Engineer: What stands out at this site is an arginine on a target strand, with a loop of the starting minibinder lying against it. The target is coenzyme PQQ synthesis protein D (PqqD) from Bacteroides.

Target sequence: MRQKEDLVLRKVGKQYLIVDTRDGRTDMSDVYCMNESAAMIWKKIGERECSIQEIAEWLCGEYDVDIDVALKDVEKQIDEWRKFGLIE

Starting binder: GKVEVDEDPPGVTTLSAEPLPGFPDYYLVVYQIKNKKNPKYAYILVVLVNSKTQKIVGMRLDGYKEPKKSDIQKLVDKVRKKGPKKVPFKQHNN

Computed backbone of the complex, before any changes:
């Protein structure tokens, strides 16, 4: 899976915004807000193309979480981003 | 209070990060974000943040061809006039 191009990530306080900077339109649906945990996954995907399994394994190394829980959380997060149009 | 923001990547300029006048618990962050494919165009993104919780409570995004200081000020004034509870906002919780 891979992030769409021309997306801008900005930290604001404890949260993160993703802004779609295509063509200059002012549709509020072009702004996605997420917490720090989601942003860490997002940044990991942006470093290189990753599978859901690779992201889940990385999360287990960063947090004290079971692999089955990590897989479920990553799958849910990826599905949400796909529905919003942020990844392929 | 103070709100943490990132360093500006290419194409993004933090125009302002200051307390909202008349609302001491709120902070306005204003970005200019240039369109990579159409560099004459930019978004002006105004983000309203509760400085105690450090959470975004509202934002407004408008697109401009070659935005001027007056365009930016008008957008900021719309946010200020509506106040923290009336700014349009879309947020996804994890």
């Amino acid at each position: 899976m891979r992030q769409k191009e021309d997306l801008v990530l900005r930290k604001v306080g404890k949260q993160y915004l993703i802004v779609d900077t295509r063509d200059g339109r002012t549709d509020m649906s072009d702004v996605y807000c997420m917490n720090e945990s989601a942003a860490m996954i997002w940044k990991k995907i942006g470093e290189r193309e990753c599978s859901i399994q690779e992201i889940a394994e990385w999360l287990c190394g960063e947090y004290d979480v079971d692999i089955d829980v990590a897989l479920k959380d990553v799958e849910k997060q990826i599905d949400e981003w796909r529905k919003f149009g942020l990844i392929e | 209070g103070k709100v943490e923001v990132d360093e500006d990547p290419p194409g993004v300029t933090t125009l302002s990060a200051e307390p909202l006048p008349g609302f001491p618990d709120y902070y306005l962050v204003v970005y200019q974000i240039k369109n990579k494919k159409n560099p004459k165009y930019a978004y002006i993104l105004v983000v309203l943040v509760n400085s105690k919780t450090q959470k975004i409570v509202g934002m407004r995004l408008d697109g401009y061809k070659e935005p001027k200081k007056s365009d930016i000020q008008k957008l900021v004034d719309k946010v200020r006039k509506k106040g923290p509870k009336k700014v349009p906002f879309k947020q996804h919780n994890n």

Analyst: That is target Arg10, followed by Lys11 and, further along, nonpolar residues such as Val12, Leu17 and Val19. All structures and effects on binding here come from computer prediction, not laboratory measurement.

Engineer: With the starting binder as the reference, what happens with I56V in a loop and M59W on the fourth strand?

Analyst: The pair gives a predicted gain and becomes the reference. Binder Val56 trades target Leu17 for Cys33, while Trp59 keeps Val31 but gives up methionine's contacts with Leu17 and Met28. The pose shifts, bringing binder Val29 onto target Val12 and binder Leu61 onto Val19 and Val31. That new nonpolar packing may explain it, though neither change is isolated.

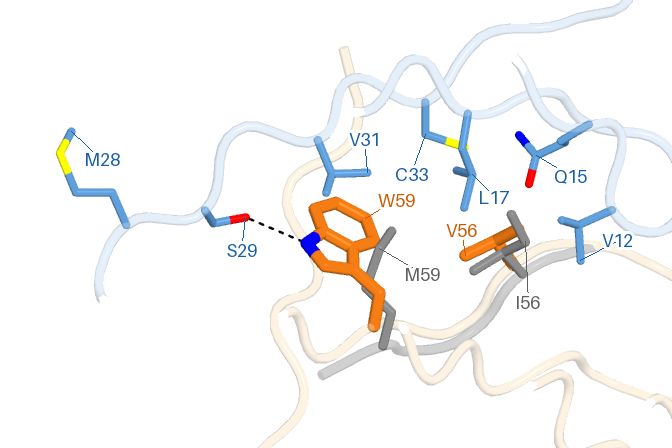
I56V and M59W near target Val12, Leu17, Val31 and Cys33, with old side chains gray, new ones orange and target residues blue. Here and below, any dashes link polar atoms that lie close in one sampled model; only those that persist from model to model count as bonds in the text.

Engineer: What about two loop changes, D6G and Q54D?

Analyst: They bring a predicted loss. Binder Asp6 hydrogen-bonds with target Arg10 and the Lys11 backbone, whereas glycine only grazes Arg10. Binder Glu4 also loses its backbone bond to target Gly13. Asp54 keeps glutamine's contacts, so I suspect the glycine, without being able to separate the two.

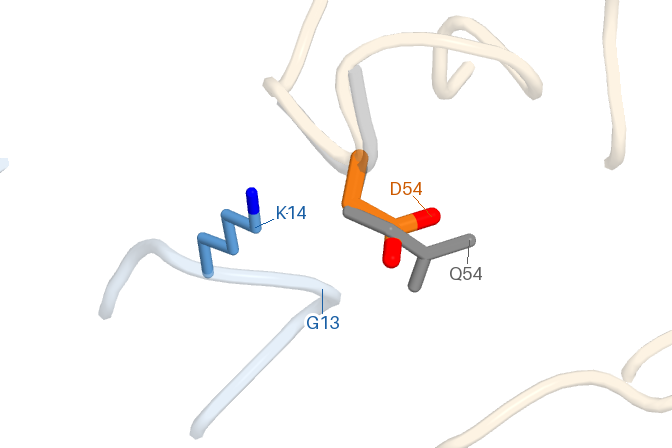
Q54D beside target Gly13 and Lys14.

Engineer: And P9L alone, in the loop near the binder's N-terminus?

Analyst: A predicted gain, so it is carried forward. In the reference, proline hardly reaches target Arg10, but leucine packs against it, plausibly along the nonpolar stem of the arginine. The salt bridge to Arg10 also passes from binder Asp8 to Asp6.

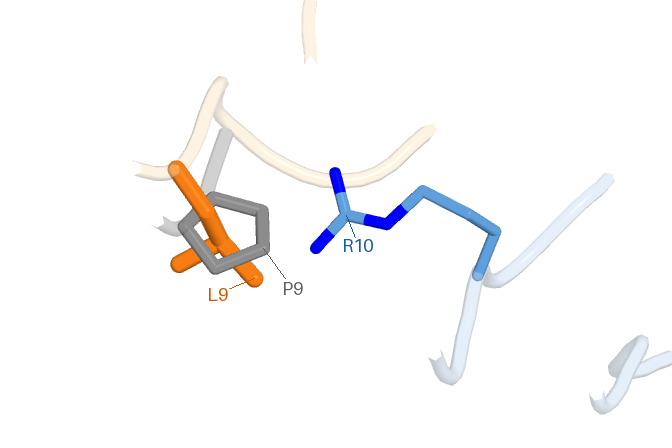
P9L beside target Arg10.

Engineer: How does the mutant with L61F on the fourth strand and V87N in a loop fare?

Analyst: It comes out as a predicted loss. Binder Phe61 adds target Val31 to leucine's contact with Val19, and position 87 has no lasting contact either way. However, binder Val29 leaves target Val12 and binder His92 leaves Phe84. Local improvement may be paid for elsewhere.

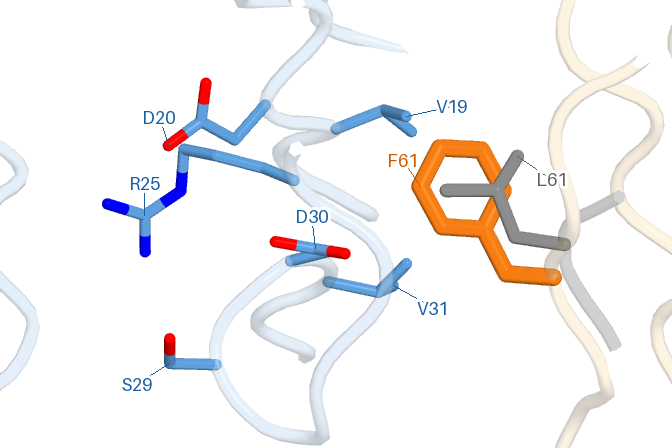
L61F near target Val19, Ser29 and Val31.

Engineer: Suppose E4D, E7R, V56I and N94R, all in loops, come together.

Analyst: The result is a predicted gain, and this mutant is the new reference. The restored binder Ile56, larger than valine, adds packing on target Gln15 and Leu17 while keeping Val12 and Cys33. Asp4 retains the salt bridge to target Lys11, and Arg7 the backbone bond to Arg10. Arg94 gives up target Glu80 and merely brushes Phe84. Binder Trp59 also reaches Cys33. Fuller packing is a plausible cause, but the credit belongs to the group.

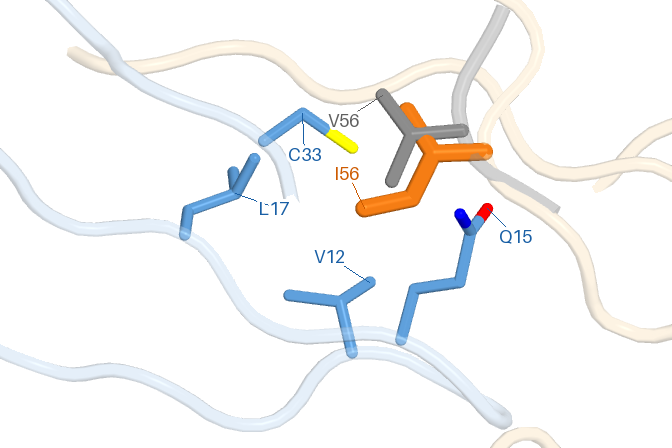
V56I among target Val12, Gln15, Leu17 and Cys33.

Engineer: What if two of those revert, with D4E and R94N?

Analyst: The prediction is essentially unchanged, and the reference stays. Either acid at binder position 4 forms the salt bridge to target Lys11 and the backbone bond to Gly13, and either residue at 94 only skims Phe84. This suggests the earlier gain owes more to V56I, E7R or both.

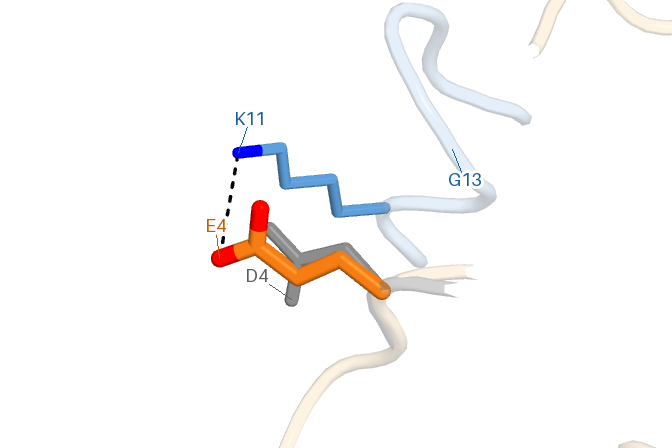
D4E beside target Lys11 and Gly13.

Engineer: Take Y31W, on the second strand, with R94N.

Analyst: Here there is a predicted loss. Binder Trp31 still covers target Arg10 and Val12, but tyrosine's hydrogen bond to the Lys11 backbone disappears, and Asn94 makes no lasting contact. Since R94N is part of the neutral pair, the missing hydroxyl or the bulkier ring is the likelier cause.

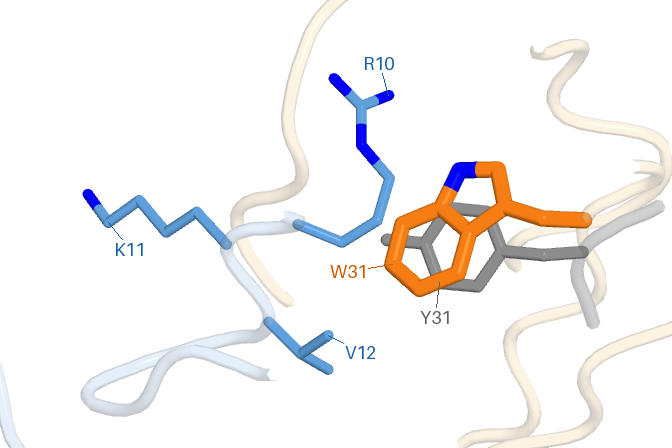
Y31W against target Arg10, Lys11 and Val12.

Engineer: What do R7L, V12Q, I33R and I56K do together?

Analyst: They produce a large predicted loss, with no reliable placement of the binder. In the reference, binder Val12 on the first strand rests on target Val8 and Arg10, Ile33 on the second covers Val19, and Ile56 sits among Val12, Leu17 and Cys33. Burying polar or charged groups there is probably costly. Binder Arg7 bonds to Arg10 through its backbone, which leucine could also do, but no single change can be blamed.

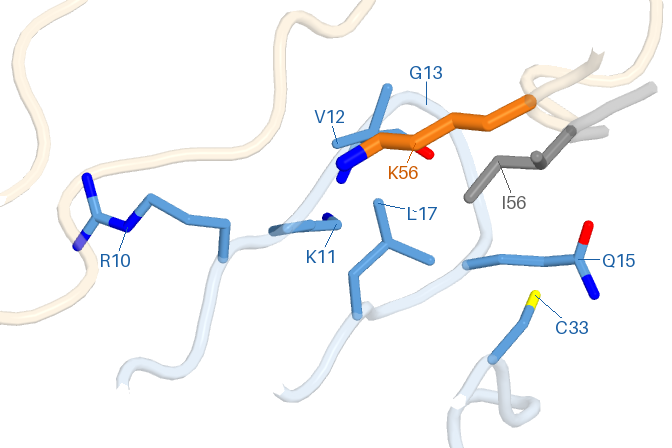
I56K near target Val12, Gln15, Leu17 and Cys33, with the mutant laid onto the reference pose.

Engineer: How about V5Y, in the N-terminal loop?

Analyst: A predicted loss follows. Binder Val5 is only marginally in touch with target Lys11, and tyrosine does little more than graze Lys11 and Val12. Although some contacts appear elsewhere, binder Asp4 stops packing on Lys11 and Tyr31 loses its bond to that backbone. The effect looks indirect, perhaps through the loop's shape.

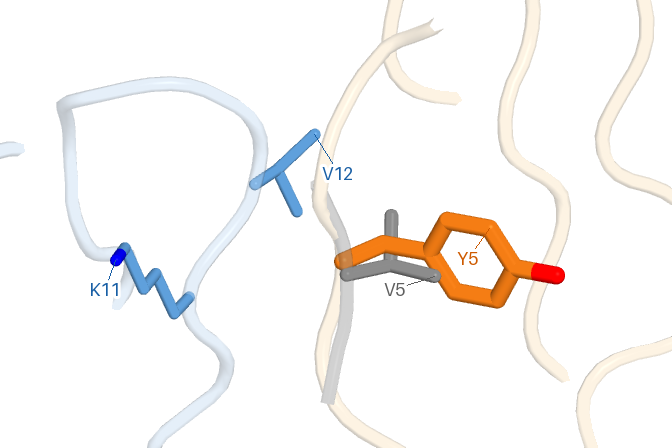
V5Y near target Lys11 and Val12.

Engineer: And L9F in the same loop?

Analyst: The predicted loss is large. Binder Leu9 lies against target Arg10, while phenylalanine just brushes it and target Leu9. Binder Asp6 also loses its salt bridge to Arg10. With proline also inferior to leucine, the position seems to need a particular shape, which a rigid ring doesn't supply.

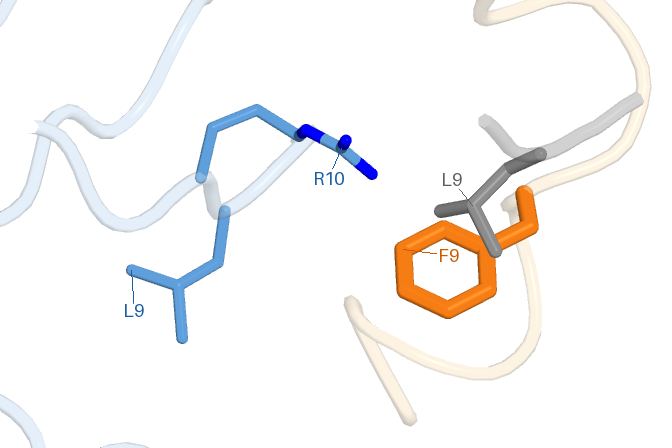
L9F near target Leu9 and Arg10.

Engineer: What does V5Q do?

Analyst: It causes a large predicted loss. Binder Gln5 has no stable contact, the pose moves, and neighboring Asp4 loses both its salt bridge to target Lys11 and its backbone bond to Gly13. Valine beats both tyrosine and glutamine despite hardly meeting the target, so its branched side chain may hold the loop in position.

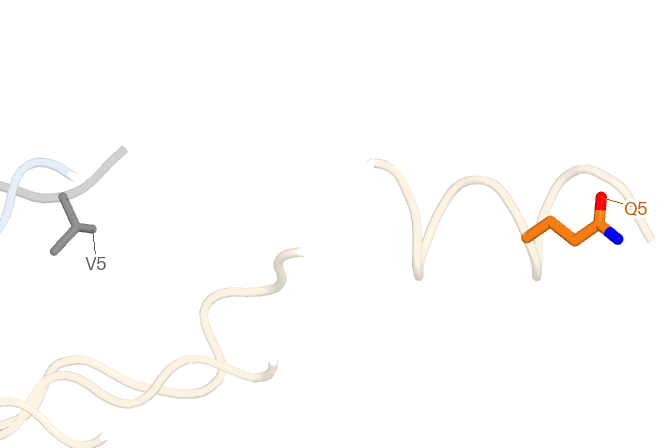
V5Q, with the old binder laid onto the new pose and no target residue close enough to draw.

Engineer: Consider D4A with Y43F, on the third strand.

Analyst: That mutant shows a predicted loss. Binder Ala4 keeps the backbone bond to target Gly13 but cannot pair with Lys11. Phe43 still lies against target Thr21 and Thr26, yet lacks the hydroxyl that bonds tyrosine to the Arg25 backbone. Each change removes a polar interaction, and either could matter.

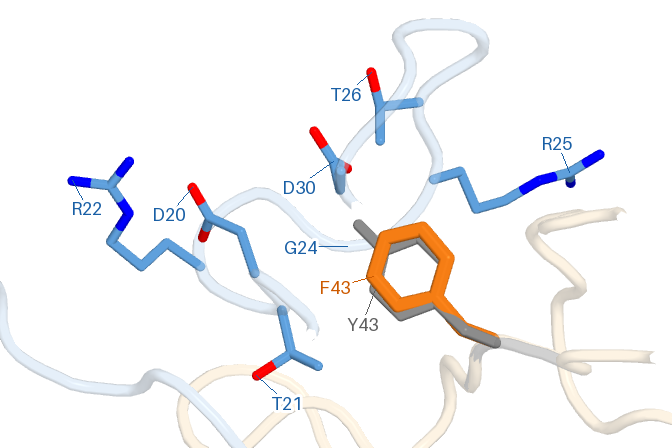
Y43F near target Thr21, Gly24, Arg25 and Thr26.

Engineer: What comes of D4E, Q54G, W59F and Q91H?

Analyst: Together they amount to a large predicted loss. Binder Glu4 preserves its contacts, and position 91 stays clear of the target. Gly54 keeps the backbone bond to target Lys14 but stops packing on Gly13 and Lys14. Phe59 holds Val31 without reaching Cys33, and binder Asn93 lets go of target Tyr32 and Cys33. Thinner packing in both places may add up.

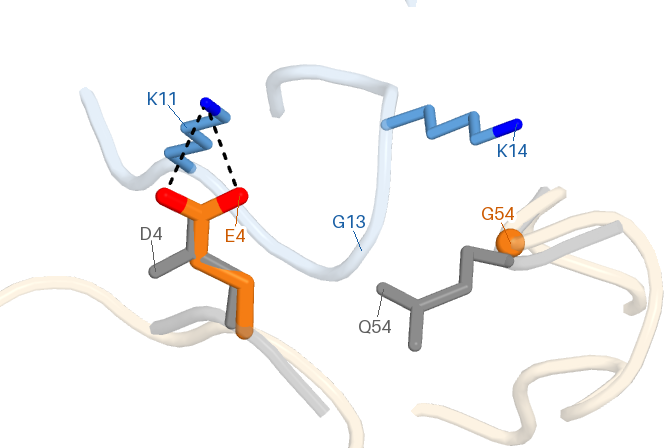
Q54G and D4E near target Lys11, Gly13 and Lys14.

Engineer: And D4E and R94N combined with Y41E and Y43P, both on the third strand?

Analyst: Again the prediction is a large loss. Binder Pro43 touches only target Gly24, abandoning tyrosine's packing on Thr21, Thr26 and Ser29 and its bond to Arg25. Position 41 has no lasting contact before or after. The pose shifts, and binder Asp6 loses its bridge to Arg10. D4E with R94N is neutral, which points to the strand changes, perhaps because proline lacks the backbone NH used in sheet pairing.

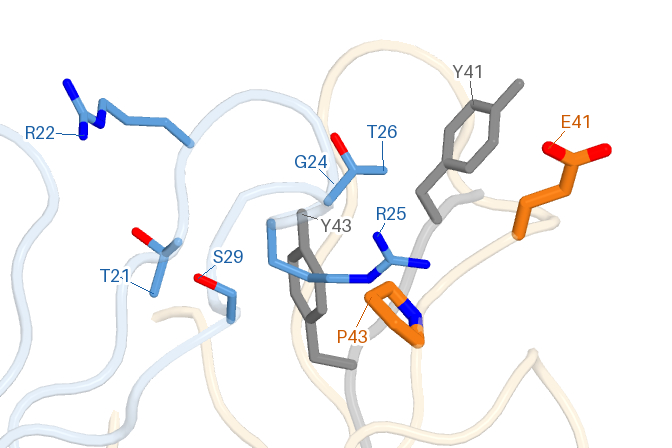
Y43P and Y41E near target Thr21, Gly24, Arg25 and Thr26.

Engineer: How does D6I behave alone?

Analyst: It gives a large predicted loss, and no dependable pose emerges. Binder Asp6 forms a salt bridge with target Arg10 and a hydrogen bond to the Lys11 backbone, and isoleucine's side chain can do neither. Along with the glycine mutant, this suggests the carboxylate anchors the loop.

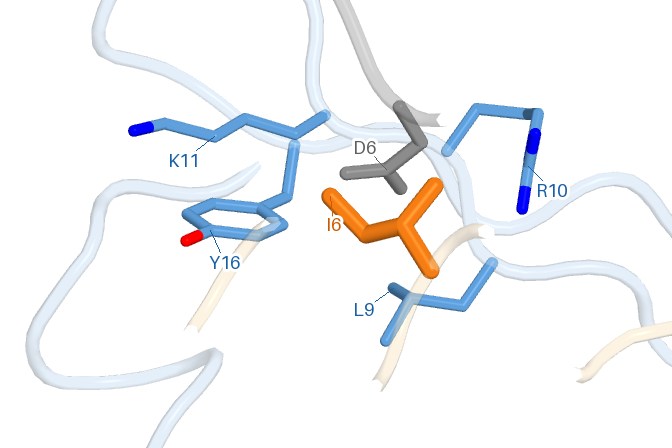
D6I near target Arg10 and Lys11, with the mutant laid onto the reference pose.

Engineer: What about D4P, Y31L, Q54E and R94N?

Analyst: That set yields a predicted loss. Binder Pro4 keeps only the backbone bond to target Gly13. Leu31 stays on Arg10 but loses target Val12 and the bond to Lys11. Glu54 matches glutamine's contacts, and Asn94 stays off the target. Binder Asp6 also loses its salt bridge to Arg10, and binder Leu9 its packing there. A weaker hold on this target strand is the likely cause, though the changes can't be separated.

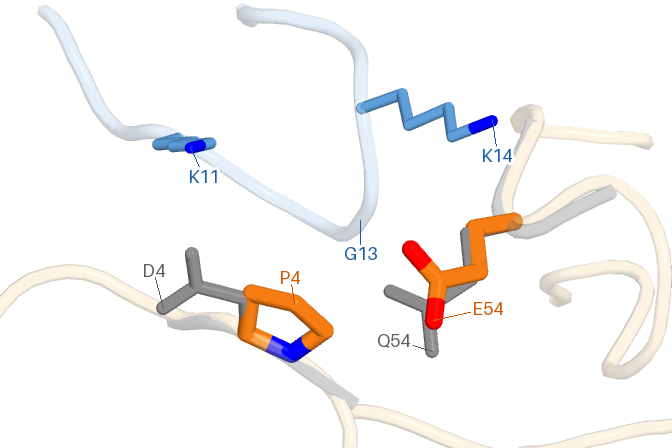
Q54E and D4P near target Lys11, Gly13 and Lys14.

Engineer: Which design is best overall?

Analyst: The reference carrying E4D, E7R, P9L, M59W and N94R, with Ile56 restored. It shows a large predicted gain over the start, and its modelled interface is confident.

Its sequence: GKVDVDRDLPGVTTLSAEPLPGFPDYYLVVYQIKNKKNPKYAYILVVLVNSKTQKIVGWRLDGYKEPKKSDIQKLVDKVRKKGPKKVPFKQHNR

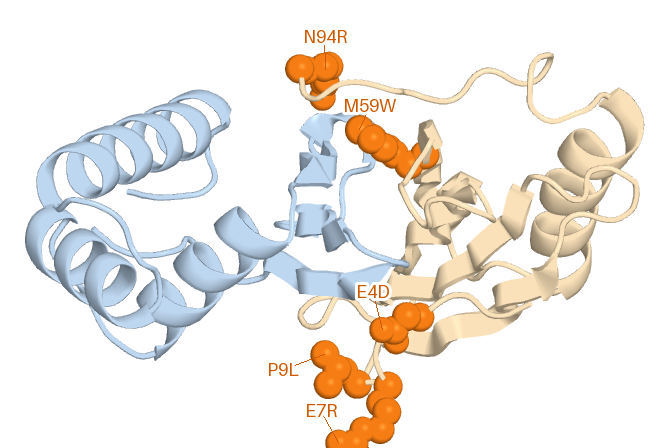
The final complex, with the target pale blue, the binder pale orange and side chains that differ from the start as orange spheres.

Engineer: So what does this target want from a binder?

Analyst: The predictions favor acidic and nonpolar side chains working together around target Arg10 and Lys11. That means aspartate at binder position 6, either acid at 4, leucine at 9, and valine at 5, apparently to support the loop. They also favor binder Tyr31 and Tyr43, whose hydroxyls can reach the target backbone at Lys11 and Arg25, although those positions only change alongside others.

Target Val12, Leu17, Val19, Val31 and Cys33 appear to want nonpolar cover, supplied by binder Val29, Ile33, Ile56, Trp59 and Leu61. Binder Gln54 adds packing and a backbone bond at target Lys14, while position 94 seems tolerant.

The predictions argue against removing the acid at 6, putting aromatic rings at 5 or 9, or placing glutamine at 5. On evidence from combined changes, they also discourage charges in the nonpolar patch, glycine at 54 and proline in the third strand.